# Fitting an antibody to ribosomal protein L7/L12

How can one binder suit both greasy side chains and the charges beside them? This site on 50S ribosomal protein L7/L12 from Oscillatoria sp. FACHB-1407 mixes leucine-rich patches with acidic helix residues and exposed strand backbone. Covering nonpolar surface is generally favorable, but burying a polar group without a partner has a cost.

Target sequence: MERKLDLILEHLGIQLDATEFDVILAEVPPTHKISVIKTVRELTSLRLKDAKELVESAPVLLQTRSPLEKATTIKRHLEEAGAIVTITPHL

Starting antibody Fv: VH: QVQLVQSGAEVKKPGASVKLSCKASGYIRKSRYTHWVRQAPGQSLEWLGWIQQILGLKQYSQKFQDRVTITRDTSARTSYMELSSLRSGDTAVYFCARPASPKHNYALGYWGKGTLVTVSS VL: DIQMTQSPDSLAVSLGERATINCKSSQSLFDSFSNKNYLAWYQQKPGQPPKVLIYWASTRLSGVPDRFSASGSGTDFTLTISSLQAADVAVYYCHQASILLLTFGQGTKVEIK

Co-folded model of the target and the binder:
Amino acid sequence: MERKLDLILEHLGIQLDATEFDVILAEVPPTHKISVIKTVRELTSLRLKDAKELVESAPVLLQTRSPLEKATTIKRHLEEAGAIVTITPHL
Amino acid sequence: QVQLVQSGAEVKKPGASVKLSCKASGYIRKSRYTHWVRQAPGQSLEWLGWIQQILGLKQYSQKFQDRVTITRDTSARTSYMELSSLRSGDTAVYFCARPASPKHNYALGYWGKGTLVTVSS
Amino acid sequence: DIQMTQSPDSLAVSLGERATINCKSSQSLFDSFSNKNYLAWYQQKPGQPPKVLIYWASTRLSGVPDRFSASGSGTDFTLTISSLQAADVAVYYCHQASILLLTFGQGTKVEIK
Repeated sequence: MERKLDLILEHLGIQLDATEFDVILAEVPPTHKISVIKTVRELTSLRLKDAKELVESAPVLLQTRSPLEKATTIKRHLEEAGAIVTITPHL
Repeated sequence: QVQLVQSGAEVKKPGASVKLSCKASGYIRKSRYTHWVRQAPGQSLEWLGWIQQILGLKQYSQKFQDRVTITRDTSARTSYMELSSLRSGDTAVYFCARPASPKHNYALGYWGKGTLVTVSS
Repeated sequence: DIQMTQSPDSLAVSLGERATINCKSSQSLFDSFSNKNYLAWYQQKPGQPPKVLIYWASTRLSGVPDRFSASGSGTDFTLTISSLQAADVAVYYCHQASILLLTFGQGTKVEIK
């Protein structure tokens, strides 16, 4: 886990000593907006109106101070829905 | 269209804390950030941090992260900024600011008038 | 935090002449996803909060006179006042805003020569 994690972080260009990460919804292509809104609702438990507003506000922060494993899981779900997602160290 | 109304001036002693408020007079996008910025007399603008109303997420300047706490009350369209362990160098006008555009969080088109905080013994 | 450095610290320009202010960031402000540079320019007069003039490095806010223009990409940015007027006497700040962090430059005071 630790060695594999270090290789993933190096691939992403993230500092090896970071322990907490932020998840940014960088872009939502218009053709995927509904799917991304659904995924955001599942992740945040927001009502439809608020999830729509959040998705339409990209680039926007979705999660802060997460372990890398949680951040990458959130990123994967959002990317499967069609979003572009960035993970960055929380400094 | 939106007016940011800030709490009144404060005089504090070194070592104390101060909590300032900023209330929006109209509709705000909850996904957008409220920023806190200060300016000491004759000095440059200094960003302290922001809070996102919808999720309560926040970011702080590295310089202030150990002493600043930003909170919000979404139902009252209000943000609060608390600065602890005050010292004379914290004497400044403290502004809240928000983006005027519904599309981004960085061109801060709405500014409060500022709150003067004076720290003296 | 990203460092923002403005030059010059102060500038004296004759009425009707061009004023040029530079801003340099310690890291690129270009975001490849949005294809935008997250840099803004602000004007501040004594006793007033700042007013935004320019965002996305070069986009003038509605109502800002066209004598204000700006350019740049990456780490180097410029604000230009093509014909200085008395109302333009102020301190000007560049401001970077990544999605996570904001930083102001130290300011450039513009005066009439």

All structures and binding effects described here are computed, and none is measured in a laboratory. H: and L: mark the binder's heavy and light chains, each numbered sequentially, and residues without a prefix belong to the target. Each mutant is made from, and compared with, the best design so far, called the working design.

## CDR-H1 and the light-chain loops

Is H:S31→K + L:F33→Y predicted to strengthen or weaken the complex?

Result: It weakens the modelled complex. In the starting design, H:S31 nestles against helix residues E53 and L54 and hydrogen-bonds to E53 and S57, while L:F33 rests on A26 and I84. The mutant cannot be placed reliably. Lysine may crowd the helix, or tyrosine's hydroxyl may suit the nonpolar patch poorly.

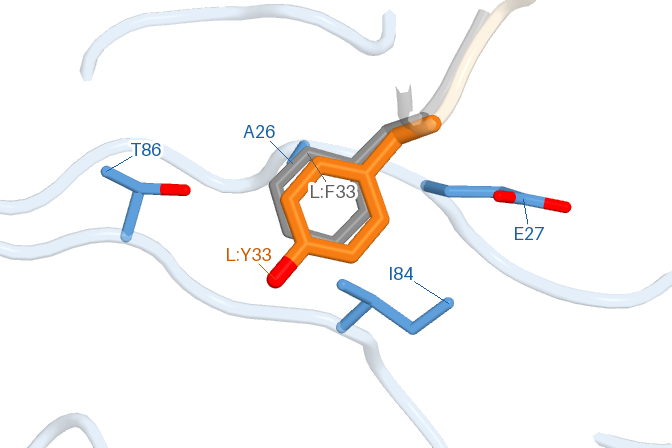
L:F33→Y on the earlier design's pose near A26 and I84, with the old side chain gray, the new one orange and target residues blue. Here and below, any dashes link polar atoms that lie close in one sampled model; the discussion ignores those that don't recur across predictions.

Would L:F33→I be expected to weaken or strengthen the binder's grip?

Result: The predicted grip strengthens, and this becomes the working design. Isoleucine covers A26 and I84 as phenylalanine does, and H:Y106 gains contact with P59. The patch evidently needs no aromatic ring, and a smaller hydrophobic group may let the loops settle better.

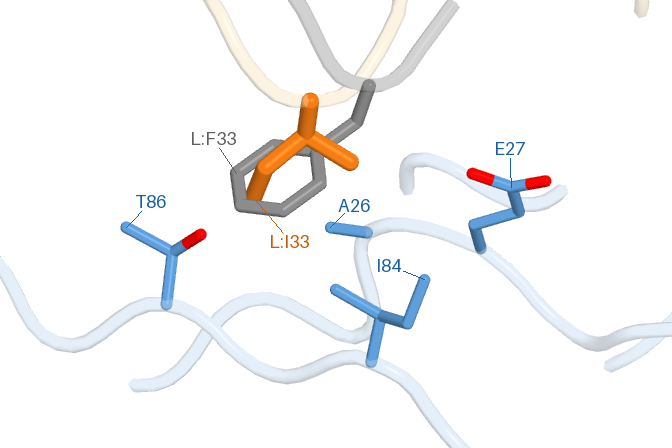
L:F33→I beside A26, E27, I84 and T86.

Is predicted binding preserved with H:S31→P + H:Y33→P?

Result: No, it is greatly reduced, and the binder's position becomes uncertain. H:Y33 ordinarily touches V60 and hydrogen-bonds to the L61 backbone. Proline can reproduce neither that bond nor those of H:S31, and two prolines may also distort CDR-H1.

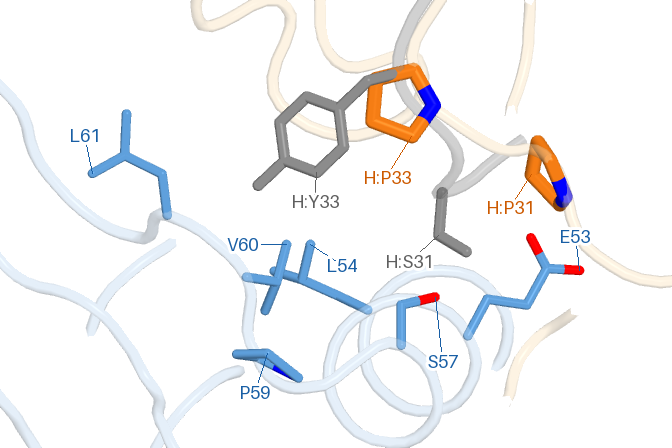
H:S31→P + H:Y33→P on the earlier pose, near E53, S57, V60 and L61.

Does H:K30→T + L:I99→L retain, exceed or fall short of the working design's predicted binding?

Result: It falls far short in the model, with no dependable placement. Threonine cannot replace the salt bridge from H:K30 to D50, and leucine reshapes a side chain lying against I24, P59 and V60. The pair does not reveal which change matters more.

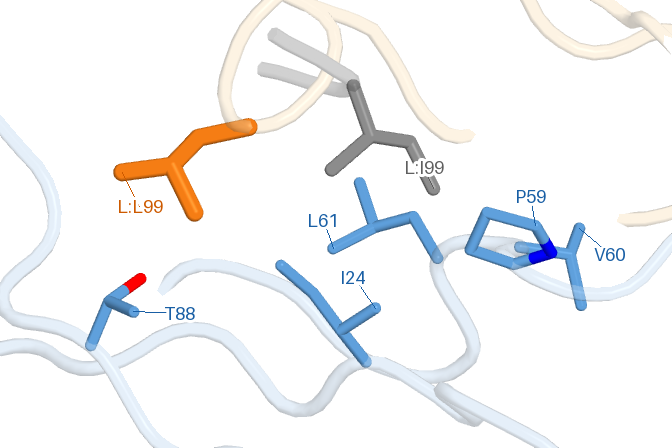
L:I99→L near I24, P59 and V60.

What happens to predicted binding with H:S31→L?

Result: It gets much weaker, and no convincing complex emerges. This lone mutation implicates position 31 directly. Serine sits close against E53, L54 and S57, so leucine probably needs more room than the helix allows.

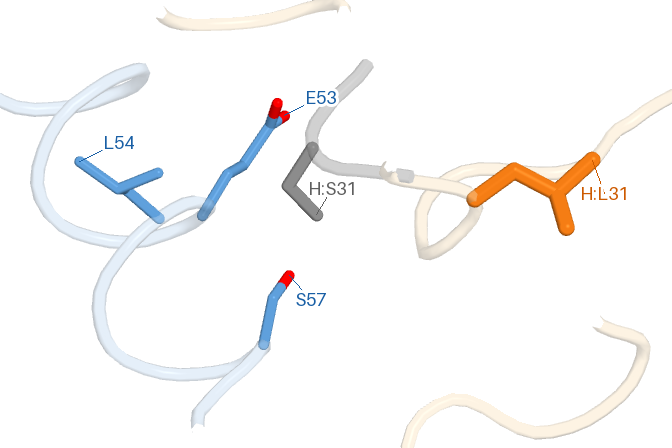
H:S31→L on the earlier pose, facing E53, L54 and S57.

## The heavy-chain loops along the helix

With H:Y33→W + H:I54→P, is modelled binding tightened or loosened?

Result: Greatly loosened, by the look of it, with the docking unresolved. Tryptophan lacks the hydroxyl that H:Y33 can offer the L61 backbone. H:I54 lies against L46, D50, E53 and L54, and proline there may bend CDR-H2 out of shape.

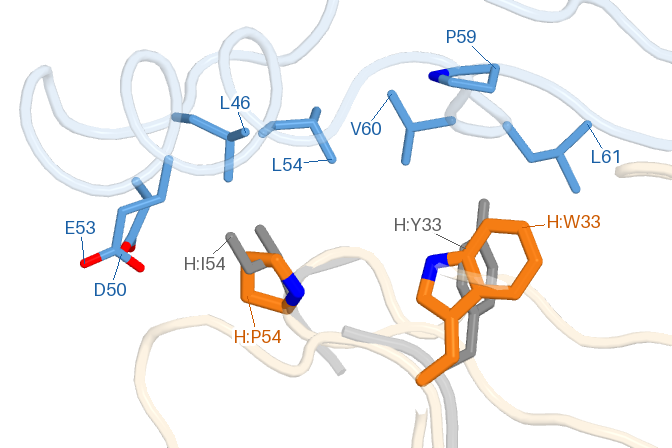
H:Y33→W + H:I54→P on the earlier pose, near L46, D50, L54, V60 and L61.

Does H:R29→G + H:Y33→L strengthen or weaken the computed complex?

Result: It weakens it in the prediction. Glycine gives up arginine's salt bridge to E56 and only grazes E53, while leucine loses tyrosine's hold on V60 and L61. New hydrogen bonds to E53, S57 and H90 apparently cannot offset these losses and others at E53, P59 and A26.

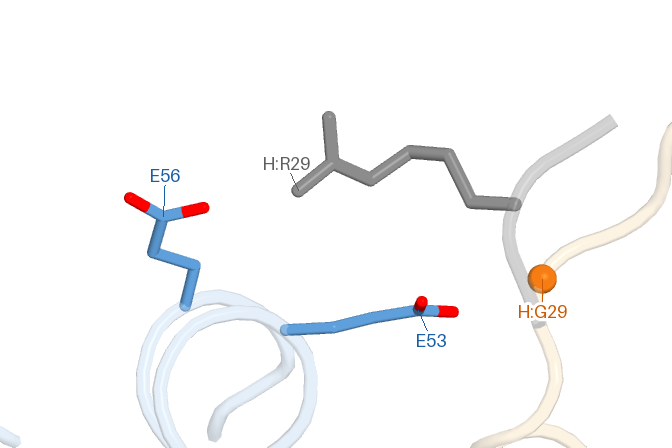
H:R29→G beside E53 and E56.

Should we expect H:S31→Y + H:I54→R to weaken or strengthen the grip?

Result: The predicted grip is far weaker, and the arrangement is unclear. Tyrosine brings a large ring to the apparently cramped spot by E53. Arginine could in principle pair with D50, but it also puts charge where isoleucine covers L46 and L54.

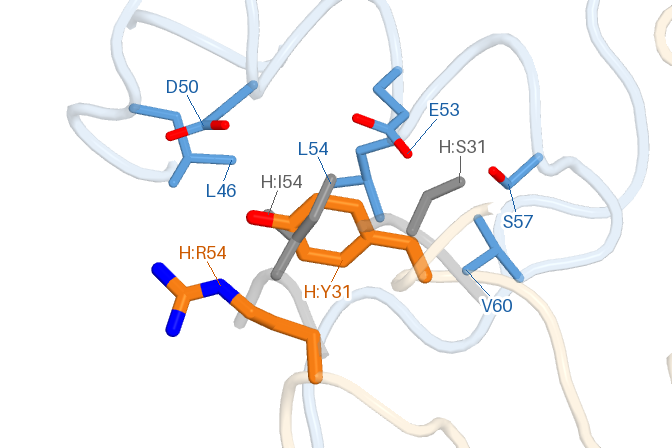
H:S31→Y + H:I54→R near L46, D50, E53, L54 and S57.

Does the model preserve binding in the H:S31→A + L:S34→Q mutant?

Result: Predicted binding is preserved and improved, and both mutations enter the working design. Alanine still fits against E53 and L54, though without serine's hydrogen bonds. L:S34 has no lasting contact, whereas the longer glutamine hydrogen-bonds to the A26 backbone and touches P59. H:R32 also meets S57. Either mutation could supply the gain, but the hydroxyl at H:31 appears dispensable.

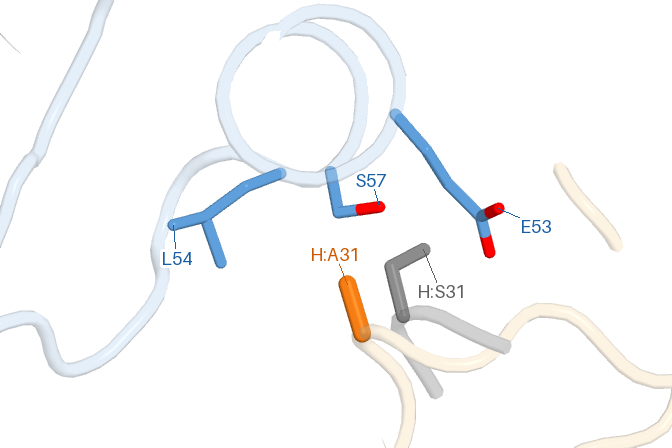
H:S31→A facing E53, L54 and S57.

Does H:I54→L retain, exceed or fall short of the working design's computed binding?

Result: It roughly retains predicted binding and is not adopted. Both isomers cover L46, D50 and L54. Neighboring H:L55 loses T44 and L62 while H:Y33 gains V60, which suggests an even trade.

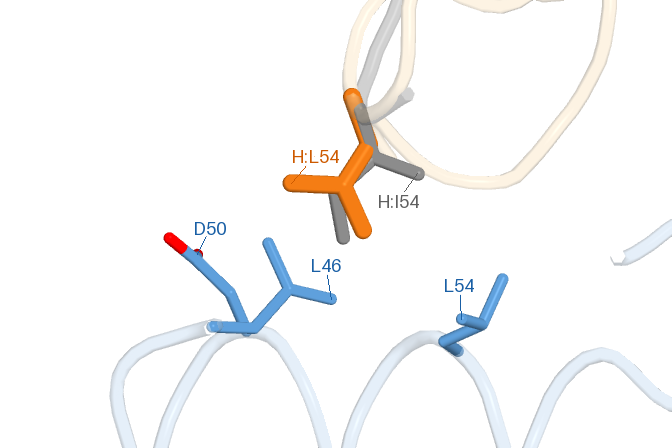
H:I54→L against L46, D50 and L54.

## CDR-H2, CDR-L3 and their neighbors

What does H:L55→Q + L:L100→R do to predicted binding?

Result: It becomes much weaker, and the model cannot settle on a placement. H:L55 covers T44, L46, L54 and L62, while L:L100 lies across D22, I24 and L61. Both replacements bring polar groups to largely nonpolar surfaces, a likely cost even with D22 available to arginine.

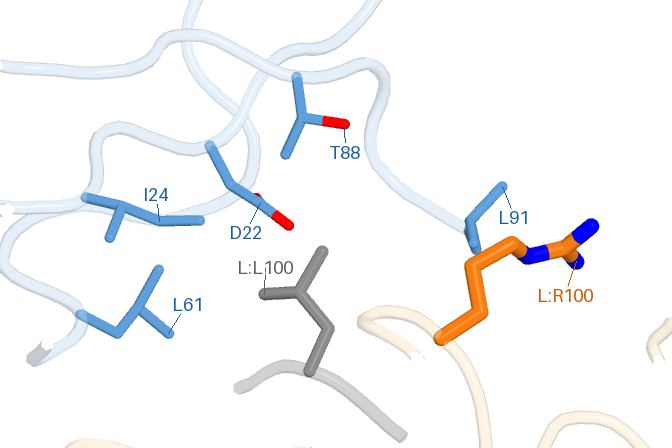
L:L100→R on the earlier pose, near D22, I24 and L61.

With H:Q52→Y + H:N105→K, is binding predicted to tighten or loosen?

Result: It appears to loosen greatly, leaving no trustworthy model of the complex. H:Q52 hydrogen-bonds to the L61 backbone, whereas H:N105 in CDR-H3 only brushes S57 and P59. Tyrosine may be too bulky, though lysine's length and charge could also contribute.

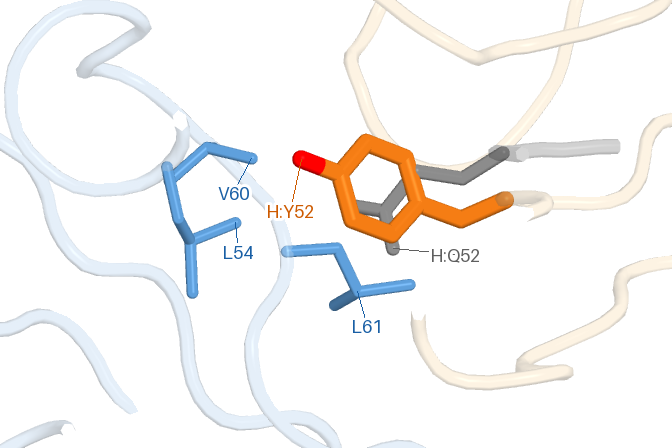
H:Q52→Y near L54, V60 and L61.

Does H:A31→D + L:L100→I strengthen or weaken the modelled complex?

Result: It weakens the predicted complex greatly. Aspartate loses alanine's contacts with E53 and L54, plausibly because E53 repels it. H:K30 loses a backbone hydrogen bond to E53, and H:R32 leaves S57. Isoleucine keeps D22 and I24 but misses L61, so both mutations may contribute.

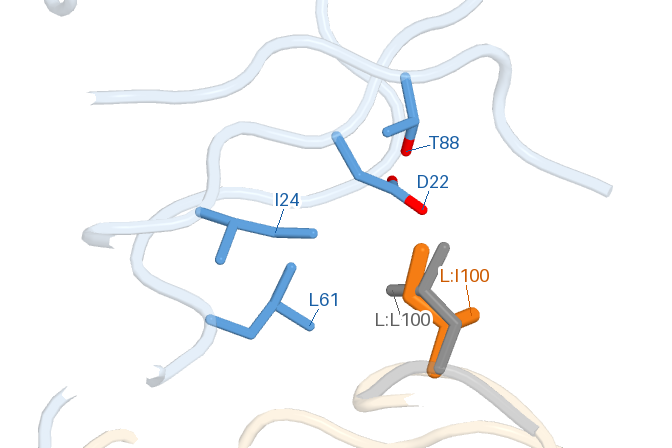
L:L100→I near D22, I24, L61 and T88.

Is H:Y33→L + H:L55→Y expected to weaken or strengthen the binder's hold?

Result: The computed hold is far weaker, with no reliable orientation. Leucine at H:33 cannot make tyrosine's side-chain bond to L61. At H:55, a hydroxyl-bearing ring may fit poorly among T44, L46, L54 and L62.

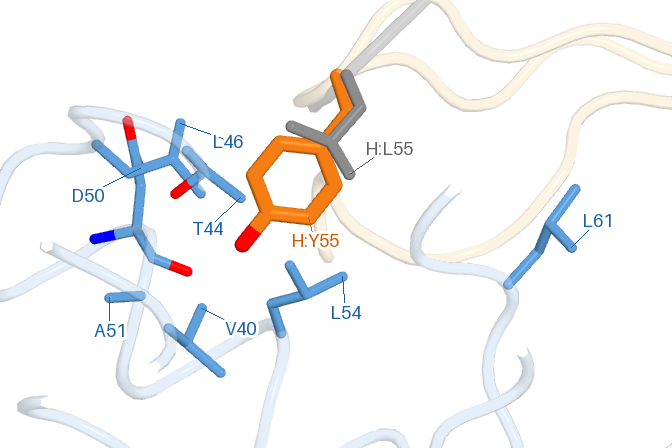
H:L55→Y on the earlier pose, near T44, L46, L54 and L61.

Is computed binding preserved with H:I28→M + L:L101→I?

Result: Yes, the prediction is essentially unchanged, and the working design stays as it is. H:I28 only skims E53, methionine makes no lasting contact, and either isomer at L:101 touches L91. H:R29 gains E53 and E56, H:Y33 gains V60 and H:R32 loses S57. Both mutated positions seem peripheral.

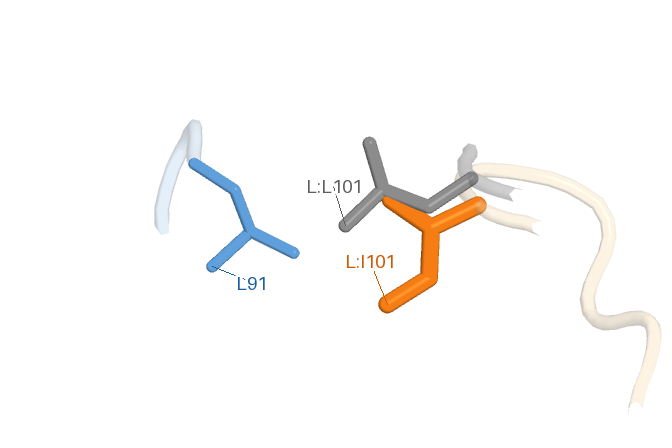
L:L101→I beside L91.

Does H:Q52→L + L:I99→L retain, exceed or fall short of the working design's modelled binding?

Result: It exceeds it in the prediction, and both mutations are kept. H:L52 trades a hydrogen bond to the L61 backbone for nonpolar contact with L54, while L:L99 withdraws from I24, P59 and V60. H:R29 and H:R32 engage E53, and H:Y33 gains V60. H:K30 loses its bonds to D50 and E53, and H:L55 leaves L54.

The new leucine contact is a plausible source of the gain, but it is not tested alone. L:I99→L is evidently tolerable here, which casts suspicion on H:K30→T in the earlier pair, although the D50 salt bridge itself now looks dispensable.

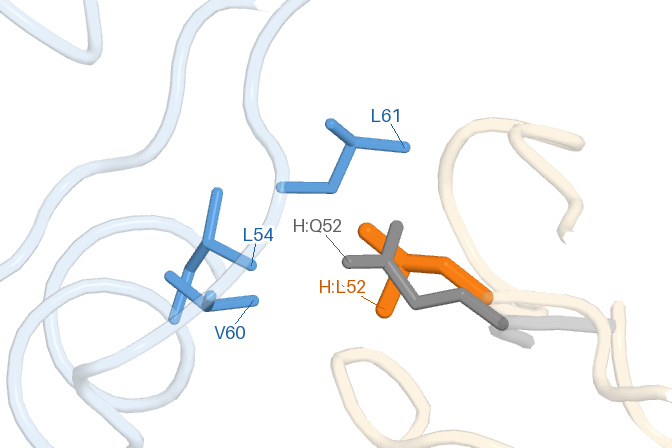
H:Q52→L near L54, V60 and L61.

What happens to modelled binding with H:I54→V + L:L101→Y?

Result: Predicted binding gets weaker, and neither mutation is kept. Valine touches L46 and D50 as isoleucine does, and neither residue at L:101 holds a steady contact. The contacts do not explain the drop, though valine may fill the space less completely.

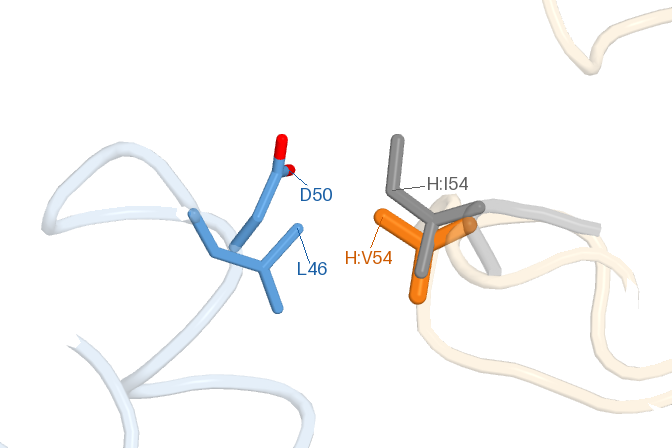
H:I54→V beside L46 and D50.

## What this target wants from a binder

The best design carries H:S31→A + H:Q52→L + L:F33→I + L:S34→Q + L:I99→L. It is predicted to bind far better than the starting design, with a confidently modelled interface.

Final sequence: VH: QVQLVQSGAEVKKPGASVKLSCKASGYIRKARYTHWVRQAPGQSLEWLGWILQILGLKQYSQKFQDRVTITRDTSARTSYMELSSLRSGDTAVYFCARPASPKHNYALGYWGKGTLVTVSS VL: DIQMTQSPDSLAVSLGERATINCKSSQSLFDSIQNKNYLAWYQQKPGQPPKVLIYWASTRLSGVPDRFSASGSGTDFTLTISSLQAADVAVYYCHQASLLLLTFGQGTKVEIK

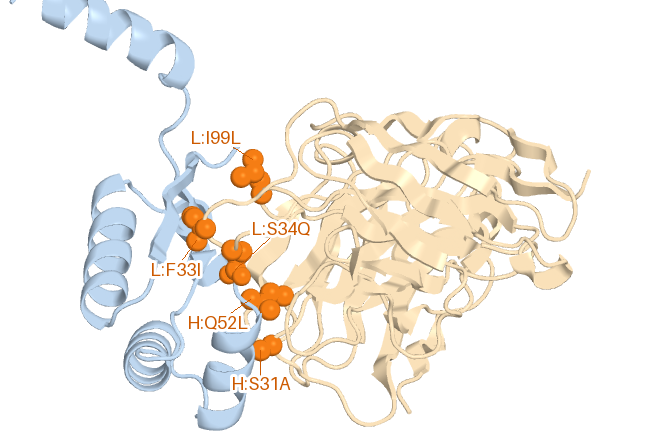
The whole final complex, with the target pale blue, the binder pale orange and side chains that differ from the start as orange spheres.

The predictions favor aliphatic side chains over the nonpolar patches. H:L52 meets L54, H:I54 and H:L55 cover L46, and H:L57 joins aromatic H:W50 at L61. In the light chain, L:I33 covers A26 and I84, and L:L100 spans I24, P59, V60 and L61. Against E53 and L54, H:31 does best with a small, uncharged residue such as alanine or serine.

Polar groups are favored where they find partners. H:Y33 bonds to the L61 backbone, L:Q34 to the A26 backbone and E27, H:Y27 and H:R32 to E53, H:Q59 to D22, and H:N105 to S57.

The clearest thing to avoid is bulk at H:31. With less certainty, because the evidence comes from paired mutations, the predictions also disfavor charge at H:31, replacing H:Y33, prolines in the contacting heavy-chain loops, and polar or charged side chains at H:54, H:55 and L:100.